Designing a nanobody against a Xanthomonas filamentous hemagglutinin domain protein

A lone arginine stands out among the small and oily residues of this site, which lies mostly on the β-strands of a filamentous hemagglutinin N-terminal domain-containing protein from Xanthomonas. The binder is a nanobody. Nothing here was measured: structures and outcomes alike are computed predictions.

Target sequence: MHATIHTATSPRTLPLRHCPLAVALAAALMTMPVSGLAQVAANQLPTGGSIAGGTGTINAVNGSSRTVDQTSSRMALTWSAFDIGSSATMIFNQPSASSVVLNLVQSGNPTQIYGNINANGQVFLLTATAY

Starting nanobody: QVQLQESGGGLVQPGGSLRLSCAASGTTISVSGMGWYRQAPGKERELVASISWLGRTKYAESVEGRFTISRDNVKNTLYLQMNSLKPEDTAMYYCRDLFFESWGQGTQVTVSS

This is the structural model for those sequences.
Amino acid sequence: MHATIHTATSPRTLPLRHCPLAVALAAALMTMPVSGLAQVAANQLPTGGSIAGGTGTINAVNGSSRTVDQTSSRMALTWSAFDIGSSATMIFNQPSASSVVLNLVQSGNPTQIYGNINANGQVFLLTATAY
Amino acid sequence: QVQLQESGGGLVQPGGSLRLSCAASGTTISVSGMGWYRQAPGKERELVASISWLGRTKYAESVEGRFTISRDNVKNTLYLQMNSLKPEDTAMYYCRDLFFESWGQGTQVTVSS
Repeated sequence: MHATIHTATSPRTLPLRHCPLAVALAAALMTMPVSGLAQVAANQLPTGGSIAGGTGTINAVNGSSRTVDQTSSRMALTWSAFDIGSSATMIFNQPSASSVVLNLVQSGNPTQIYGNINANGQVFLLTATAY
Repeated sequence: QVQLQESGGGLVQPGGSLRLSCAASGTTISVSGMGWYRQAPGKERELVASISWLGRTKYAESVEGRFTISRDNVKNTLYLQMNSLKPEDTAMYYCRDLFFESWGQGTQVTVSS
């Protein structure tokens, strides 16, 4: 099982030494036909977040957005799911452009991102599923 | 603040075994890659073994088959089992959190011949 690294709306990527890093911007939005399968609600935002290292706050959903306020230069978060609906925005407020947040998604399902991720630093998304 | 504390080093005869431990605080080691590095006198610090957040391991060619990296997520502790030790393995061994880029203070391993 390969770790899949996704980056979105970040001016920089953080390479790992001696590991093949798949750096992908997840800012591409796809509209999908309505079906009875794999549909993500338009206002869906990541759920089950917890701070695993570093300092900051995972704020409650406010309208169609959720904001993470990062205070340390590097922060690691775990999530139960990281699906983002087409009308939703995930916001990472980071101390600087060189700040890094690592988001580990513990869901066994592919993460589906149809909405926006806004950040002023580097955002990494790691999933157990290679898709 | 990430803190890493190594232990388990010592003096051992060639062919012997040691088990190093690295207790971590301020981070959850299961979400970060971890590594063991070593530095012999007059040499640069080199990677010995690493374990990814998914549990995948890598080893330096010189230790493969003799050393085993592992972790205990309940105790938040990284291990290095070192078997069939050689004088060339003599070094200061360091634990590293690869995401936070933090180092421990090291534990000395000396293999006398």

Residues are numbered sequentially along each chain, not by an antibody scheme. The target's arginine is R74. At the start it forms a salt bridge with the binder's E101, with the binder's F99 and F100 alongside in CDR3. CDR1 meets the target's A52, and both CDR1 and CDR2 reach its L104. Each mutant is made from, and compared with, the best design so far, called the reference.

Is W53R, in the binder's CDR2, predicted to be a favourable change for binding? Yes, it is. The tryptophan lies against the target's A3, L104, L126 and T127, whereas the arginine keeps only L104, so the contacts alone do not explain the gain. Possibly its long, flexible stem covers the leucine while its charged tip stays in water. This mutant becomes the reference.

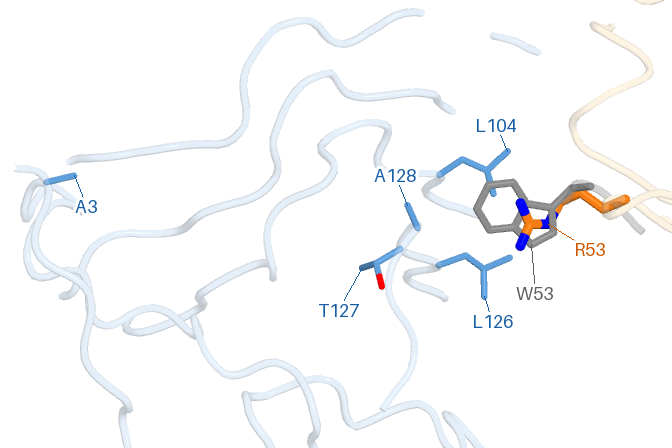
W53R near the target's A3, L104, L126, T127 and A128, with the old side chain gray, the new one orange and target residues blue. Here and below, any dashes link polar atoms that lie close in one sampled model; the text goes by what most predictions agree on, which may be fewer bonds.

Does R56T, also in CDR2, reduce the predicted affinity? No, it seems steady. Neither residue makes lasting contact with the target, which probably explains why length and charge matter little here. Elsewhere the binder's F100 loses touch with the target's G54, at no evident cost. The reference stays as it is.

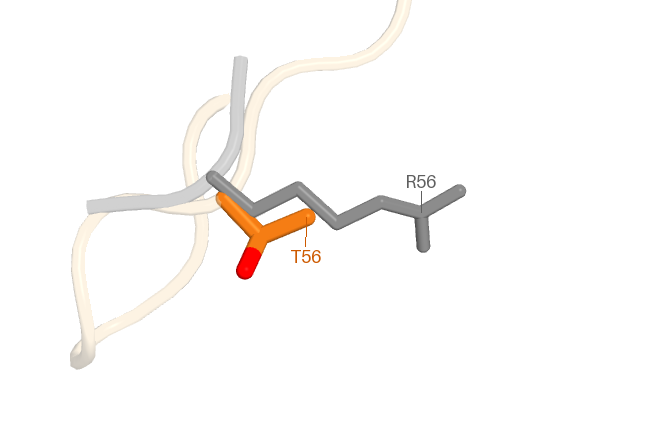
R56T, with no target residue close enough to be drawn.

Does V31S, in CDR1, hurt or help modelled binding? It hurts. The valine rests against the target's A52 and L104, while the serine only grazes these and the nearby A76 and L102. A small polar side chain is probably a poor cover for such a greasy patch, and the valine stays.

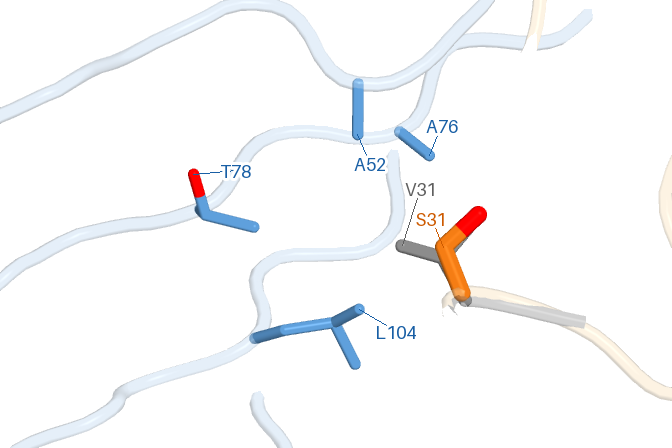
V31S beside the target's A52, A76, T78 and L104.

Is R53F a gain or a loss for predicted binding? Seemingly a loss. The binder's arginine leans on the target's L104, and the phenylalanine settles against L126 instead. Reaching L104 may matter more than being hydrophobic, although the original tryptophan also reaches it and still trails arginine. The reference keeps R53.

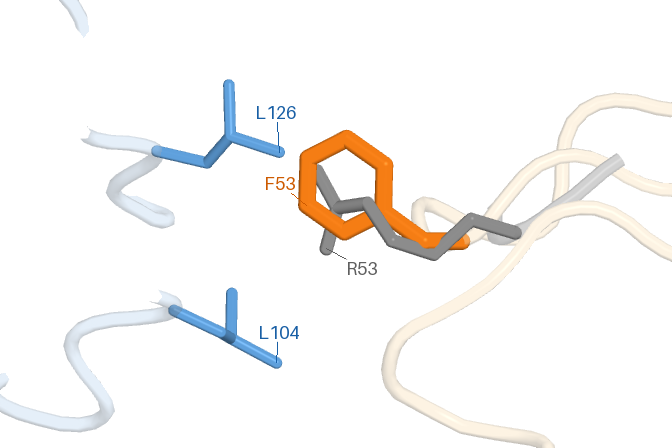
R53F with the target's L104 and L126.

How would F100T, in CDR3, change the binder's predicted engagement with the target? It weakens it greatly. The phenylalanine spreads over the target's G53, G54, R74, M75 and A76, and the threonine retains only G53. Glycine and alanine leave a shallow surface close to the backbone, which a broad, flat ring seems well suited to cover. The binder's F99 picks up A76, but that does not make up the loss, and the substitution is dropped.

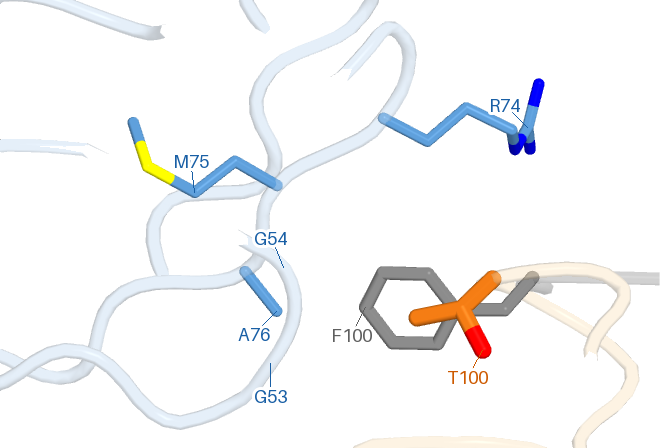
F100T against the target's G53, G54, R74, M75 and A76.

Is T27P, in CDR1, favourable for modelled binding? No, it is strongly unfavourable. The threonine hydrogen-bonds to the backbone of the target's A52, whereas the proline merely rests against that residue. The binder's neighbouring T28 also loses its backbone-to-backbone hydrogen bond with A52, and its F100 loses the target's G54. Proline cannot donate a hydrogen bond and restricts the chain's shape, so it probably pulls the loop out of line with the target's strand. It is not kept.

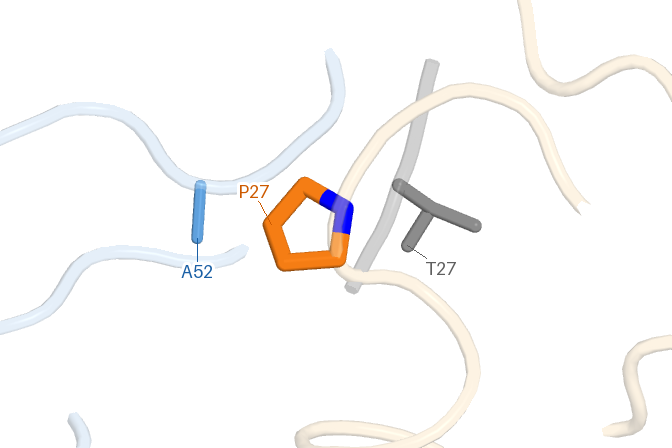
T27P near the target's A52, with the old binder laid onto the new pose.

Does F99Q, in CDR3, reduce the predicted affinity? Yes, it seems to fall sharply. The phenylalanine sits against the target's R74, M75, V100 and L102, and makes a hydrogen bond with R74 that involves the backbone. With glutamine there is no trustworthy model of the complex, so no new contacts can be described. The likely cause is the removal of a large ring from a mostly hydrophobic seat. F99 stays.

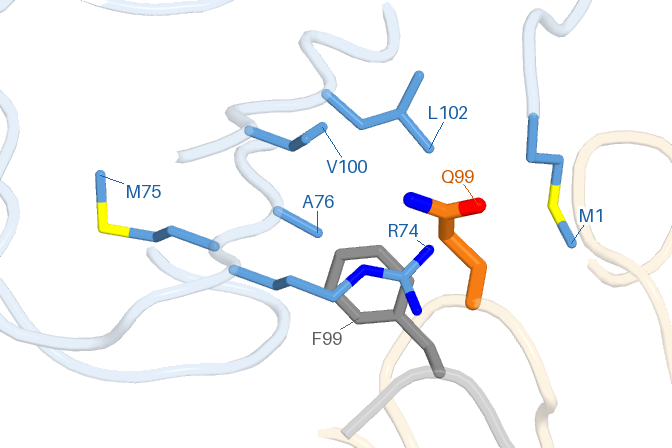
F99Q with the target's M1, R74, M75, A76, V100 and L102.

Does F99L hurt or help predicted binding? It hurts badly. Again the binder cannot be placed with confidence, where phenylalanine gives a defined fit against the target's R74, M75, V100 and L102. Leucine is hydrophobic, so greasiness alone appears insufficient, and the size or flatness of the ring probably matters. The reference is unchanged.

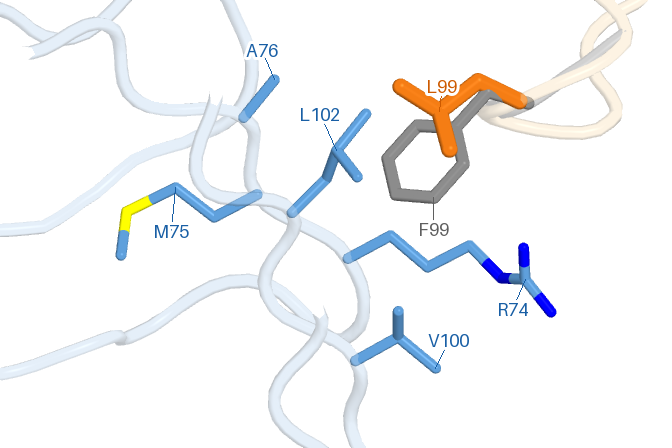
F99L with the target's R74, M75, A76, V100 and L102.

Is the mutant combining T28S, R53W and F99L a gain or a loss for modelled binding? Seemingly a heavy loss. In the reference, these binder positions in CDR1, CDR2 and CDR3 hold the target's A52 backbone, its L104 and the patch around its M75, respectively. The mutant has no reliable pose. F99L alone does similar damage and could account for the result, while R53W undoes an earlier gain and the effect of T28S cannot be separated. None is carried forward.

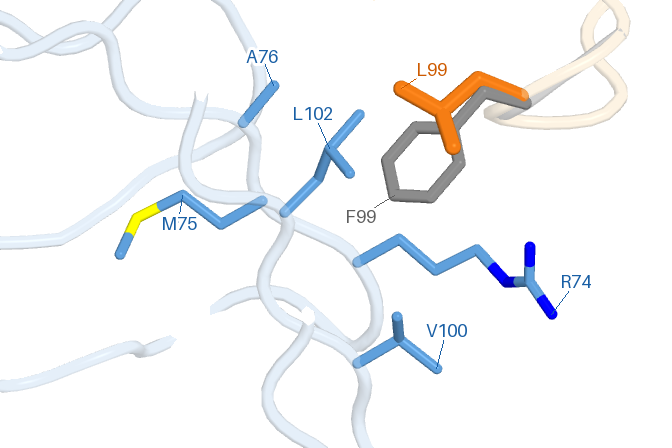
F99L near the target's R74, M75, A76, V100 and L102, with the mutant laid onto the earlier design's pose.

How would L98D, in CDR3, change predicted engagement? It strengthens it. Neither the leucine nor the aspartate touches the target consistently, so the contacts offer no explanation. The position directly precedes the binder's two phenylalanines and might influence how the loop presents them, but that is conjecture. This mutant becomes the reference, carrying R53 and D98.

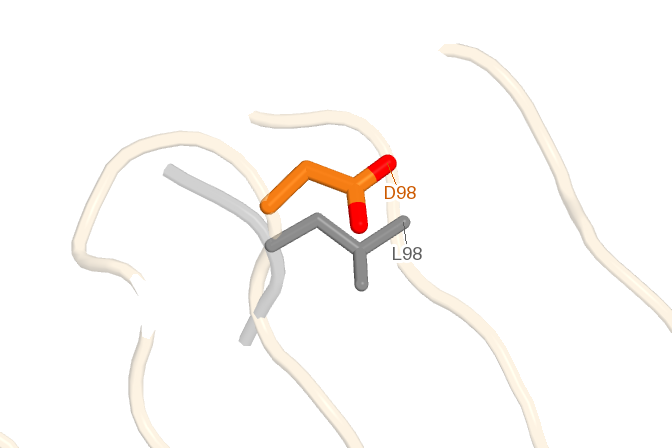
L98D, with no target residue near enough to be drawn.

Is R56T favourable for predicted binding now that D98 is in place? It is neutral, neither favourable nor harmful. As before, this CDR2 position has no steady hold on the target with either side chain. The same result in two backgrounds suggests that it contributes little, and R56 remains.

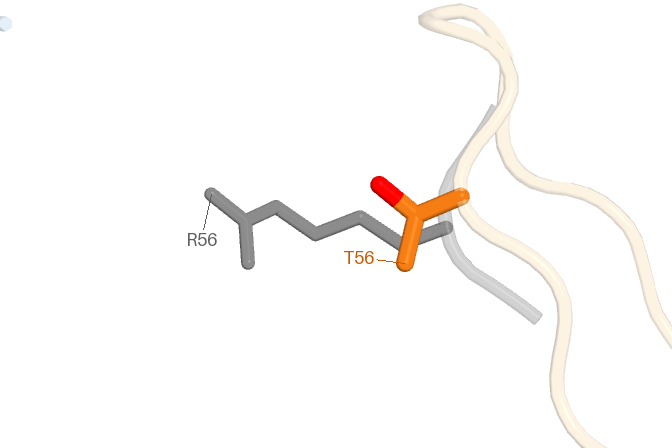
R56T in the binder carrying D98, with no target residue close enough to be drawn.

Does F100V reduce the predicted affinity? Yes, it seems to drop steeply. Like threonine, valine keeps the target's G53 and gives up G54, R74, M75 and A76. The binder's G26 also loses its backbone hydrogen bond with the target's G54. New contacts from the binder's T28 and V31 to the target's A52, and from its E101 to R74, do not compensate. Valine and threonine have similar shapes but differ in polarity, so their shared loss points to insufficient reach. The reference keeps F100.

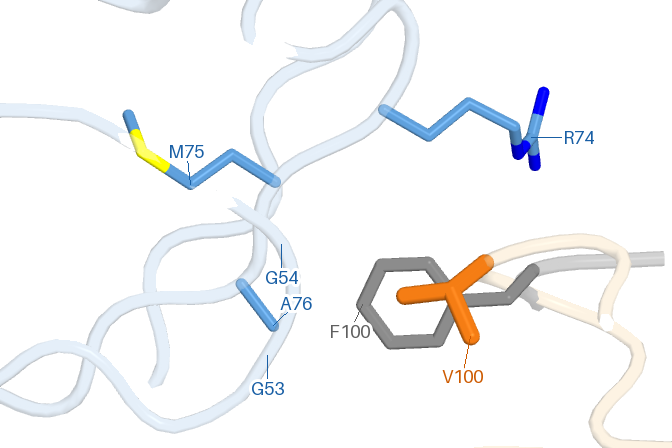
F100V against the target's G53, G54, R74, M75 and A76.

Does I29V, in CDR1, hurt or help modelled binding? It does neither. The position has no persistent target contact before or after, and trimming one methyl group presumably leaves the loop much as it was. The isoleucine is retained.

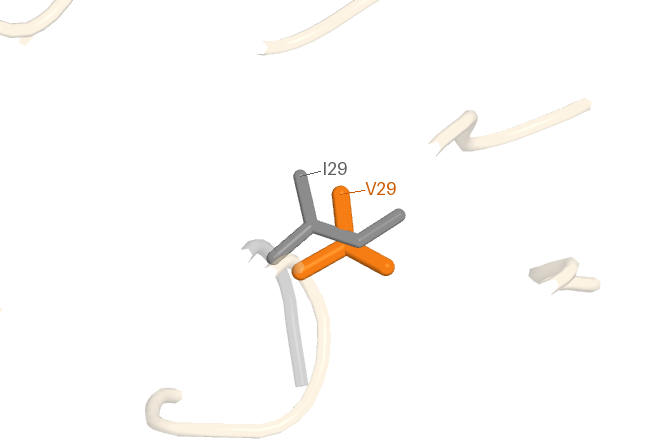
I29V, with no target residue near enough to be drawn.

Is the mutant combining T27S, T28R and E101Q a gain or a loss for predicted binding? Seemingly a gain. In CDR1, the binder's T27 by now only brushes the target's A52 and G53, and serine does the same. R28 preserves the backbone-to-backbone bond with A52, and trades the threonine's additional hydrogen bond to that backbone for packing against the alanine. In CDR3, E101 hardly reaches the target's R74 in this reference, despite the starting salt bridge, whereas the neutral Q101 lies against it. The binder's F100 loses the target's G54. Closer packing may underlie the gain, but no single substitution can be credited. All three enter the reference.

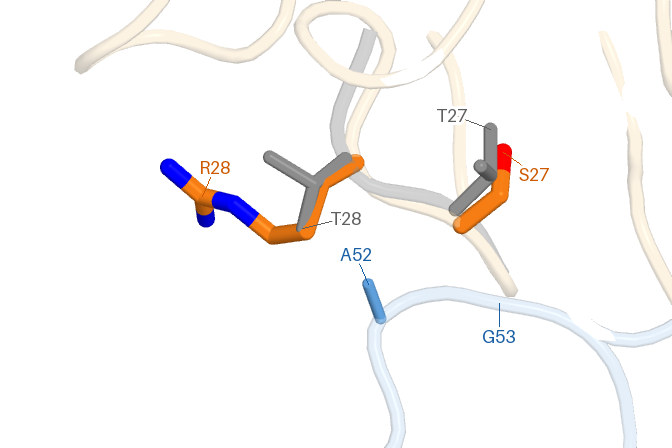
T28R and T27S beside the target's A52 and G53.

How would R53A change predicted engagement? It weakens it greatly. The binder's arginine reaches the target's L104, while alanine makes no lasting contact, and the binder's V31 shifts from the target's A76 to A52. The earlier advantage of arginine over tryptophan is therefore unlikely to come just from removing bulk, since this position seems to need a side chain long enough to meet L104. R53 stays.

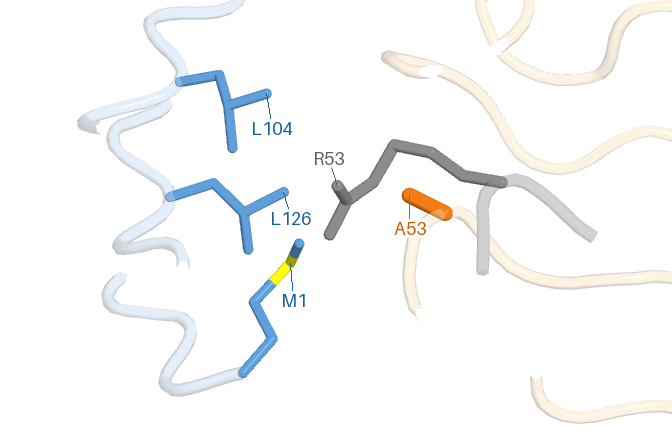
R53A with the target's M1, L104 and L126.

Is F100L favourable for modelled binding? No, it is unfavourable. Leucine holds on to the target's G53 and R74 but lets go of M75 and A76. The backbone bond between the binder's G26 and the target's G54 disappears, while the binder's V31 gains the target's A52 and its F99 gains A76. The setback is milder than those of threonine and valine in earlier references, consistent with a longer side chain replacing more of the ring. The phenylalanine is kept.

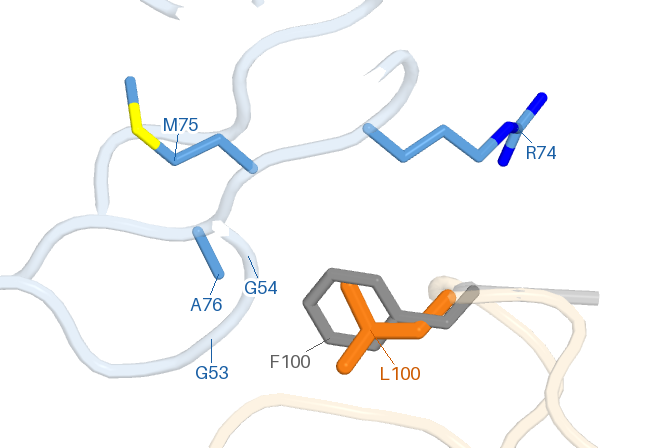
F100L against the target's G53, G54, R74, M75 and A76.

The best design overall carries T27S, T28R, W53R, L98D and E101Q. It is predicted to bind far better than the starting nanobody, and its interface is modelled with confidence.

Final nanobody: QVQLQESGGGLVQPGGSLRLSCAASGSRISVSGMGWYRQAPGKERELVASISRLGRTKYAESVEGRFTISRDNVKNTLYLQMNSLKPEDTAMYYCRDDFFQSWGQGTQVTVSS

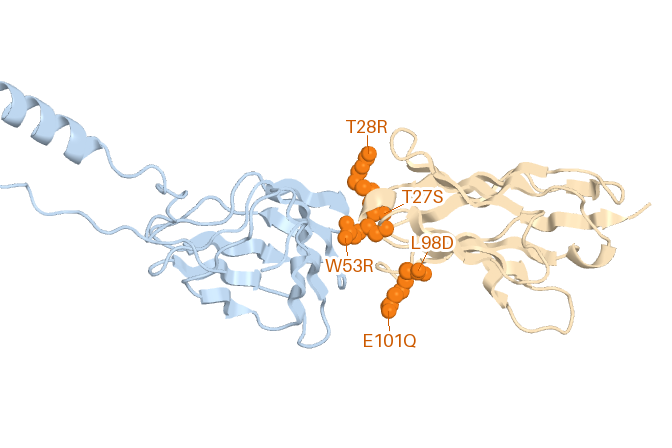
The whole final complex, with the target pale blue, the binder pale orange and the side chains that differ from the start as orange spheres.

For this target, the predictions favour two aromatic rings in the binder's CDR3: F99 against the target's R74, M75, V100 and L102, and F100 across its G53, R74, M75 and A76. They favour a CDR1 whose backbone bonds to the target's, G26 with G54 and R28 with A52, along with a hydrophobic V31 on the target's A76 and L104. At binder position 53, the long arginine reaching the target's L104 does better than tryptophan, phenylalanine or alanine. Aspartate is preferred to leucine at binder position 98, for reasons the contacts do not show. The binder's S27, R28 and Q101 are supported only as a group, though they suggest that a salt bridge to the target's R74 is dispensable. The substitutions tried at binder positions 29 and 56 make little difference. What the predictions argue against in the binder is a smaller, non-aromatic side chain at 99 or 100, proline at 27, serine at 31, and a residue at 53 that misses the target's L104.